The target is the Thiamine S protein from Desulfovibrionaceae.

Target sequence: MSQSVAVTVRALATLARHAPPDGRLVLPAGATAGDAAALLGLDWAAIGTVLVDGRPADQNTRLGPGDTVSFVPPITGG

Starting antibody Fv, with each chain numbered sequentially: VH: EVHLQQSGPELVKPGASVKMSCKTSGYDLDFFVIHWMKQSHGKSLEWIGGIIFEFGLTTYNQKFKVRATLTVGRSSSTAYMDLRSLTSEDSAVYYCVRTDQTDETSDSVWGAGTTVTVSS VL: DIVLTQSPGSLTVSLGQRATISCRASESLLHFGLNELHWYQQKPGQSPKLLIYRASNLSFGIPARFNGSGSGTDFALTINPVEADDVATYFCQQEKSVPITFGGGTKLEIK

Structure prediction before any mutation:
């Protein structure tokens, strides 16, 4: 039995076309930032930094209800 | 249109520190990067590092990491570089550069430069 | 670090002629299908100005006589016809990976 978590997604600059139209993404409970990226069609290699509620995170960081996930492109490789 | 205003020239002695500023104005995006570049007289450019303005997230050229610190003051729309333990080899023009990118375009706006002269 | 080797170091041409400047990278600059190689013009006493981004795209306001070409490791900037206003130093710059690096520059002079 899985439950869902709803998060807010920001995908910045060169990543912006991957963001959901309303900024919302619904994920299975236990989903990670890496899972969110995959659902949005973001290649993890194209992401420089991920933030969860303003804190540095990685692809294995679990997401909770109401989290804001920001996908930030690298300073290089636009 | 984006404009970068850099702080004025610095004349300092060896061993000193300098903190220079780069105020950005004009079109405001939520995301942009401020890079810092060094150019010694008659030479090419060296990248010192970059800072993602909204988050204060930095990436440094390893060559400069020990002596350079990049910061931002978001309320003043200003990026800063603190360069420490200066020698005569640090005499150069230092540029700030704002980059705004999409997957379709890349643009850069350069400041006029801050001249640093290190003399004994 | 990605090394960019420009040639020639200096170039003297007559007005109205073609100038070609080469930039060779120590590894491919393709990044997600885009060549992350840029060209800059720097006139004496001025900051650099972007001419060409991502190998072949003309920056806003740059005349069409500037042309960028190449892919992977081998790139060229062509100026045709050369005008007096083109007296400057030209740099290639890669943005594929940190540290961002520049070529050594090519000085263009008019005879």
């Amino acid at each position: 039995m899985s439950q869902s978590v709803a998060v807010t997604v920001r995908a910045l600059a060169t990543l912006a076309r991957h963001a959901p139209p309303d900024g919302r993404l619904v994920l299975p409970a236990g989903a990670t930032a890496g899972d969110a990226a995959a659902l949005l069609g973001l290649d993890w290699a194209a992401i420089g930094t991920v933030l969860v509620d303003g804190r540095p995170a990685d692809q294995n960081t679990r997401l909770g209800p109401g989290d804001t996930v920001s996908f930030v492109p690298p300073i290089t490789g636009g | 249109e984006v404009h970068l205003q850099q702080s004025g020239p610095e004349l300092v002695k060896p061993g000193a520190s300098v903190k220079m500023s780069c105020k950005t104005s004009g079109y405001d995006l939520d995301f942009f990067v401020i890079h810092w570049m060094k150019q010694s007289h008659g030479k090419s450019l060296e990248w010192i590092g970059g800072i993602i303005f909204e988050f204060g997230l930095t990436t440094y050229n390893q060559k400069f990491k020990v002596r350079a610190t990049l910061t931002v003051g978001r309320s003043s729309s200003t990026a800063y570089m603190d360069l420490r333990s200066l020698t005569s080899e640090d005499s150069a023009v230092y540029y700030c550069v704002r980059t705004d990118q999409t997957d379709e375009t890349s643009d850069s706006v350069w400041g006029a430069g801050t001249t640093v002269t290190v003399s004994s | 670090d990605i090394v960019l080797t420009q040639s020639p170091g200096s170039l003297t041409v007559s007005l109205g002629q073609r100038a070609t400047i080469s930039c060779r990278a120590s590894e491919s600059l393709l990044h997600f299908g885009l060549n992350e190689l840029h060209w800059y013009q720097q006139k004496p006493g001025q900051s650099p100005k972007l001419l060409i981004y991502r190998a072949s795209n003309l920056s806003f306001g740059i005349p069409a006589r500037f042309n960028g070409s190449g892919s992977g490791t081998d790139f060229a900037l062509t100026i045709n016809p050369v005008e007096a206003d083109d007296v400057a130093t030209y740099f290639c710059q890669q943005e594929k990976s940190v540290p961002i690096t520049f070529g050594g520059g090519t000085k263009l002079e008019i005879k």

All structures and binding effects described here come from computed models of the complex, not from measurements.

What happens when heavy phenylalanine 55, in CDR-H2, is mutated to leucine?

Result: Predicted affinity falls sharply. Heavy Phe55 rests against target Leu12, Leu51 and Val72, whereas the mutant cannot be placed reliably on the target. Leucine is also hydrophobic, so this patch probably needs the broader aromatic ring.

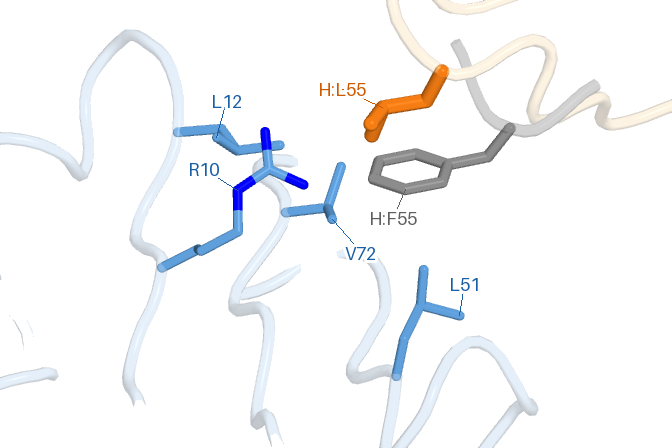
Heavy phenylalanine 55 to leucine, with the old side chain gray, the new one orange, and target Arg10, Leu12, Leu51 and Val72 blue. These views use one predicted model apiece and draw its polar contacts as dashes; the text counts only contacts that most of the models share.

How does the design respond to heavy aspartate 103 to glutamate in CDR-H3, together with light valine 98 to aspartate in CDR-L3?

Result: The modelled interface improves, and this mutant becomes the baseline. The longer heavy Glu103 keeps the salt bridge to target Arg17 and now also packs against it. Light Asp98 makes a backbone hydrogen bond to target Thr76, which valine only grazed. Elsewhere, heavy Thr59 meets target Ile75 and light Lys96 bonds to the backbone of target Gly77, while light Glu95 stops packing against Thr76. Either mutation could account for the gain.

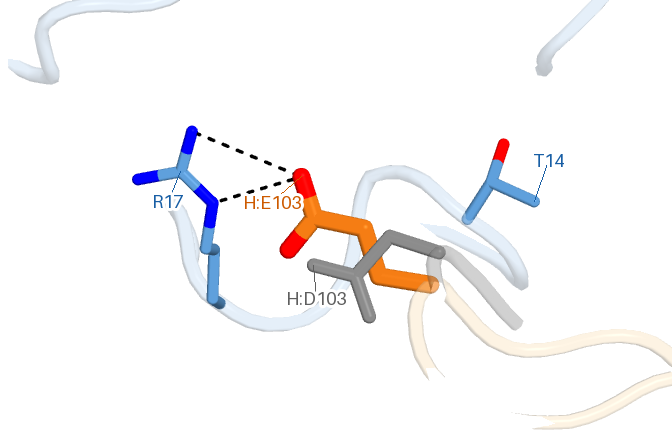
Heavy aspartate 103 to glutamate, beside target Thr14 and Arg17.

What if heavy phenylalanine 55 to leucine is now paired with light isoleucine 100 to proline, in CDR-L3?

Result: The mutant comes out far behind in the prediction. The original residues cover the target's hydrophobic patch and Thr76, respectively, and no dependable binding geometry emerges without them. The leucine was damaging alone, so the proline's share is unknown.

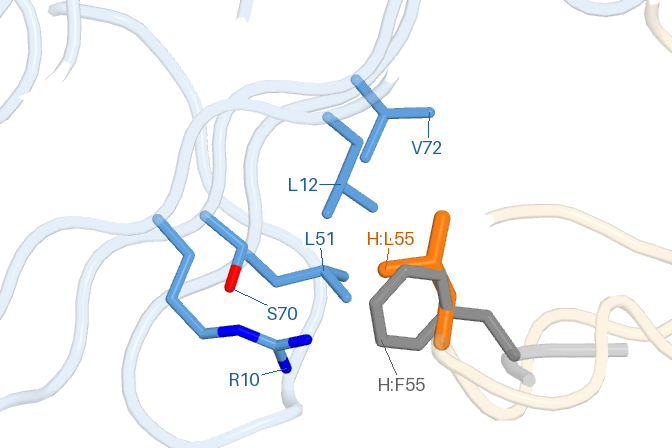
Heavy phenylalanine 55 to leucine, among target Arg10, Leu12, Leu51, Ser70 and Val72.

What do light lysine 96 to arginine and light aspartate 98 to leucine do in CDR-L3?

Result: The predicted effect is strongly negative. Light Lys96 makes backbone hydrogen bonds with target Gly77 and Gly78, and arginine keeps only the second. Light Leu98 packs against target Thr76 instead of hydrogen bonding. Despite some new packing elsewhere, light His31 loses target Gly77 and heavy Thr59 loses target Ile75, suggesting a poorer fit around the target's tail.

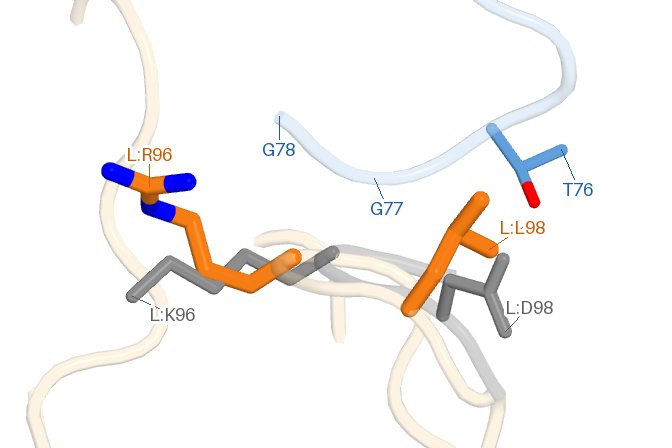
Light lysine 96 to arginine and aspartate 98 to leucine, with target Thr76, Gly77 and Gly78.

How does heavy glutamate 54 to glycine, in CDR-H2, fare alongside light glutamate 95 to aspartate, in CDR-L3?

Result: The modelled interface deteriorates severely. In the baseline, heavy Glu54 forms a salt bridge with target Arg10, and light Glu95 pairs backbone to backbone with target Gly77. The mutant's placement is too uncertain to read contacts from, but the lost charge or altered loop shapes may be responsible.

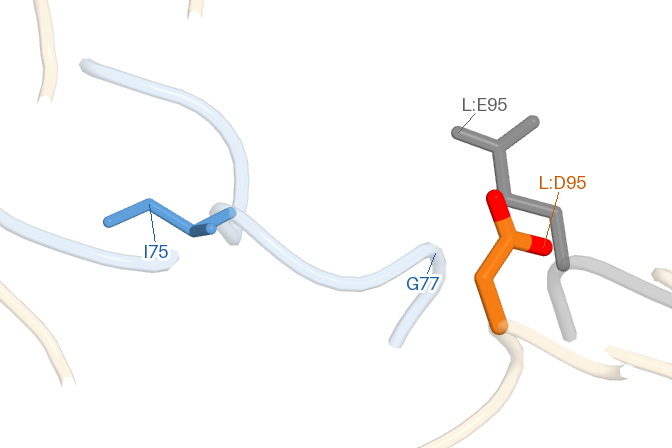
Light glutamate 95 to aspartate, near target Ile75 and Gly77.

What follows from light serine 97 to tyrosine, in CDR-L3?

Result: Predicted affinity is about unchanged, and serine stays. Serine brushes target Thr76, Gly77 and Gly78, while tyrosine brushes only Thr76. Light Asp98 loses its hydrogen bond to Thr76, which suggests that this bond is dispensable.

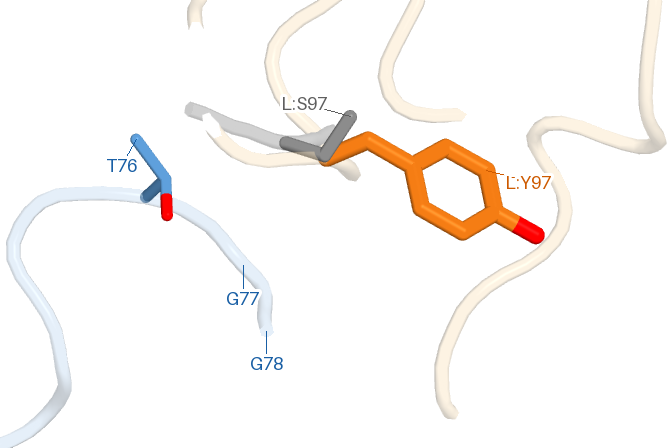
Light serine 97 to tyrosine, alongside target Thr76, Gly77 and Gly78.

What is the effect of heavy glutamate 54 to tryptophan with light lysine 96 to histidine?

Result: The pair is predicted to destabilize the complex. Heavy Trp54 gives up the salt bridge to target Arg10 and finds no lasting contact. Light His96 keeps the backbone bond to target Gly78 but not Gly77, and light Asp98 loses its bond to target Thr76. The two mutations' contributions cannot be separated.

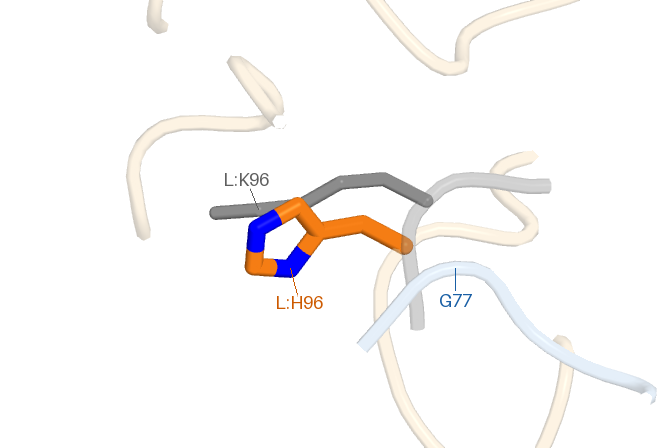
Light lysine 96 to histidine, next to target Gly77.

What happens with heavy glutamate 103 to methionine?

Result: Predicted affinity falls steeply. Methionine lies against target Thr14 and Arg17 but cannot form glutamate's salt bridge. The added packing appears to be a poor substitute for a negative charge facing arginine.

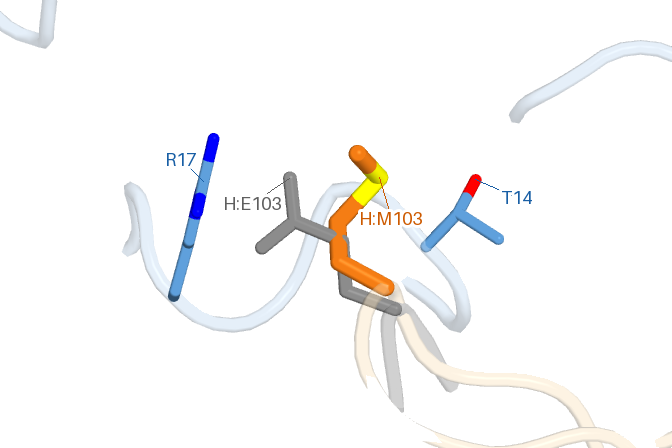
Heavy glutamate 103 to methionine, with target Thr14 and Arg17.

How does heavy leucine 57 to isoleucine, in CDR-H2, combine with light serine 97 to glycine?

Result: This mutant comes out ahead in the prediction and becomes the baseline. Heavy Ile57 contacts target Thr49 as leucine did, light Gly97 only skims target Thr76 and Gly78, and light Asp98 loses its hydrogen bond to Thr76. These contacts do not explain the gain.

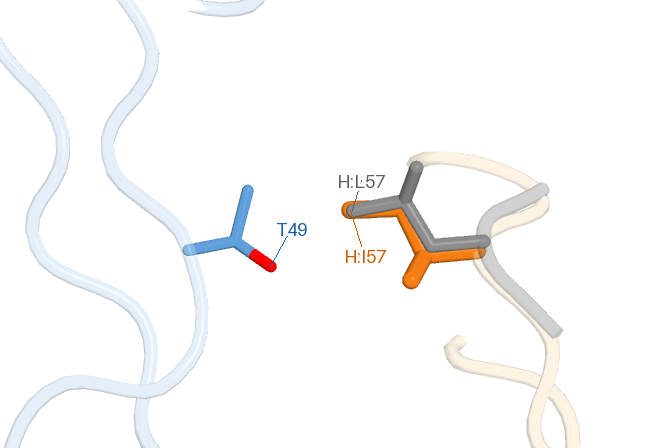
Heavy leucine 57 to isoleucine, beside target Thr49.

What comes of light glutamate 95 to histidine plus light glycine 97 to leucine?

Result: The mutations are predicted to destabilize the complex greatly. Light Glu95 has a backbone bond to target Gly77 and light Gly97 sits close to the same tail, but the mutant yields no trustworthy arrangement. Bulkier side chains may crowd or reshape this loop.

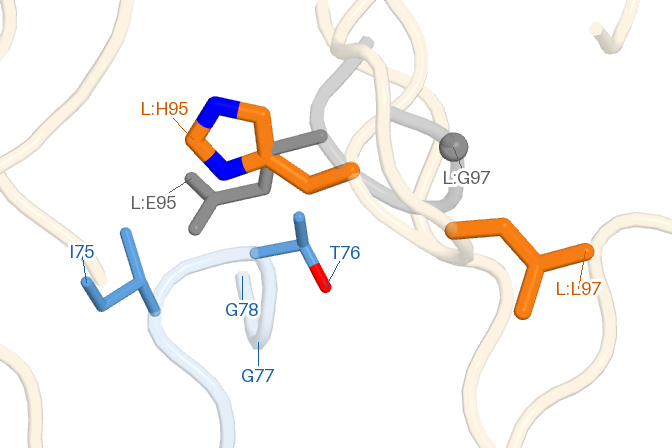
Light glutamate 95 to histidine and glycine 97 to leucine, with target Ile75 through Gly78.

What does heavy phenylalanine 53 to proline do in CDR-H2?

Result: The predicted effect is positive, and proline joins the baseline. Neither residue touches the target consistently, so contacts offer no explanation. Proline restricts the backbone and might steady the loop carrying heavy Glu54 and Phe55.

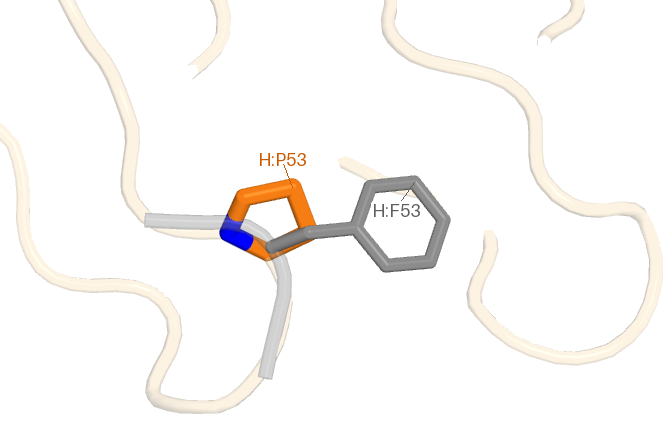
Heavy phenylalanine 53 to proline, with no target residue near enough to be drawn.

What about heavy serine 108 to alanine, in CDR-H3, with light glutamate 36 to glutamine, in CDR-L1?

Result: The mutant is roughly level with the baseline in the prediction and is not kept. Neither position holds a stable contact with the target, before or after. Light Phe32 gains packing against target Asp43, without evident benefit.

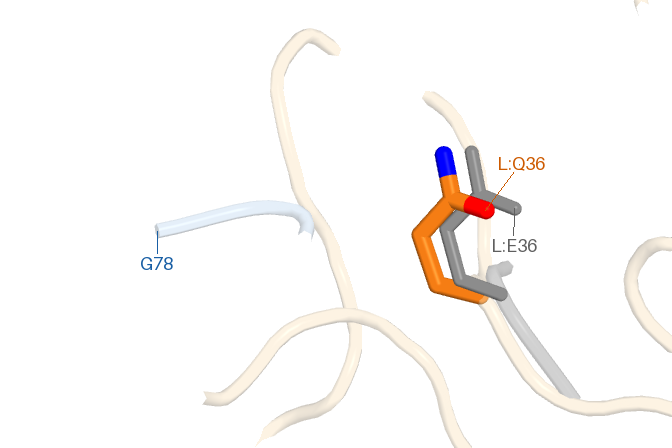
Light glutamate 36 to glutamine, shown with target Gly78.

How does the complex respond to heavy phenylalanine 31 to asparagine, in CDR-H1, and heavy glutamate 103 to asparagine?

Result: The modelled interface deteriorates markedly. Heavy Phe31 covers target Leu12, Ala13, Val72 and Pro73, whereas the small, polar asparagine reaches only the first two. Heavy Asn103 still touches target Arg17 but has no salt bridge. Both losses plausibly contribute.

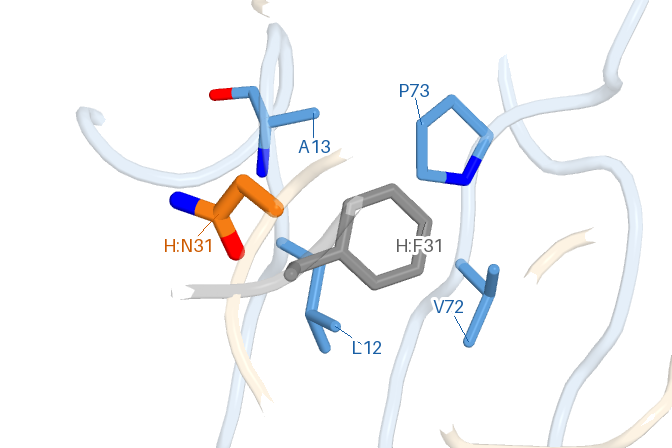
Heavy phenylalanine 31 to asparagine, with target Leu12, Ala13, Val72 and Pro73.

Where does heavy glutamate 103 to leucine leave the design?

Result: It comes out behind in the prediction. Like methionine, leucine contacts target Thr14 and Arg17 without a salt bridge, again pointing to the value of the charge.

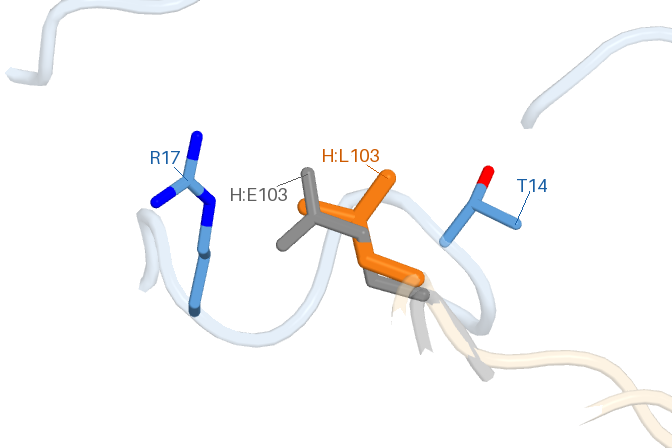
Heavy glutamate 103 to leucine, near target Thr14 and Arg17.

What is the outcome of heavy phenylalanine 55 to tyrosine with light aspartate 98 to serine?

Result: Predicted affinity falls. Heavy Tyr55 retains the packing against target Leu12, Leu51 and Val72 and adds a hydrogen bond to Arg10. Light Ser98 touches target Thr76, as aspartate does in the baseline. The contacts do not account for the decline, and either mutation may cause it.

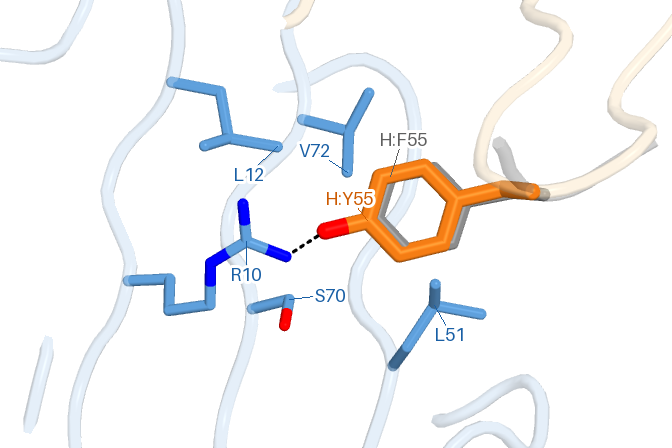
Heavy phenylalanine 55 to tyrosine, among target Arg10, Leu12, Leu51, Ser70 and Val72.

What changes with heavy phenylalanine 31 to tryptophan?

Result: The predicted effect is negative. Tryptophan keeps contact with target Leu12 but loses Ala13, Val72 and Pro73. Its larger ring probably cannot settle where phenylalanine does.

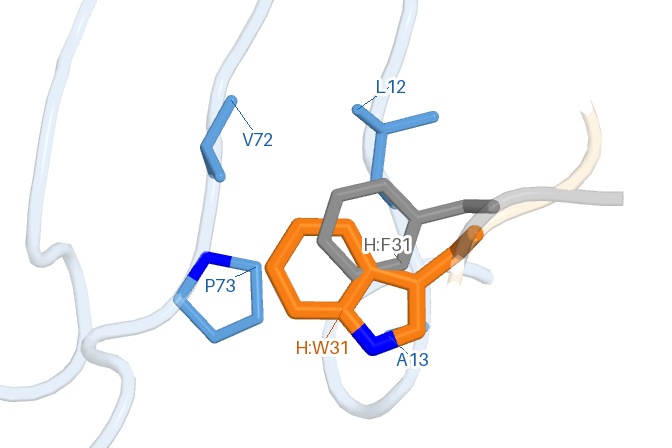
Heavy phenylalanine 31 to tryptophan, beside target Leu12, Ala13, Val72 and Pro73.

The best design overall carries heavy Pro53, Ile57 and Glu103 with light Gly97 and Asp98. It comes out far ahead of the starting antibody in the prediction, and its interface is modelled with confidence.

Final sequence: VH: EVHLQQSGPELVKPGASVKMSCKTSGYDLDFFVIHWMKQSHGKSLEWIGGIIPEFGITTYNQKFKVRATLTVGRSSSTAYMDLRSLTSEDSAVYYCVRTDQTEETSDSVWGAGTTVTVSS VL: DIVLTQSPGSLTVSLGQRATISCRASESLLHFGLNELHWYQQKPGQSPKLLIYRASNLSFGIPARFNGSGSGTDFALTINPVEADDVATYFCQQEKGDPITFGGGTKLEIK

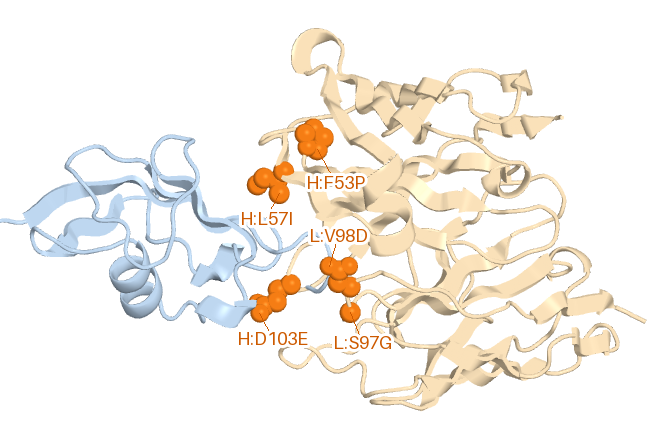
The whole final complex, with the target pale blue, the binder pale orange and the side chains that differ from the start as orange spheres.

Against this target, the predictions favor phenylalanine at heavy 31 and 55, covering the hydrophobic surface around target Leu12 and Val72. They also favor acidic partners for the target's arginines: heavy Glu103 for Arg17 and, on the less direct evidence of paired mutations, heavy Glu54 for Arg10. Proline is preferred to phenylalanine at heavy 53, although it makes no lasting contact.

In the model, the target's tail is held by heavy Val33, Ile52 and Thr59 at Ile75, by heavy Trp47 and light Asp98 and Ile100 at Thr76, and by light His31 and the backbone of light Glu95 at Gly77. Heavy Ile57 against target Thr49, and light Phe32 against target Ala45 and Ala46, add nonpolar packing.

The predictions argue against trading a salt bridge for hydrophobic contact, shrinking heavy Phe55 or enlarging heavy Phe31. They also suggest caution at light 95 and 96, where every mutation, each made alongside another, lowers predicted affinity.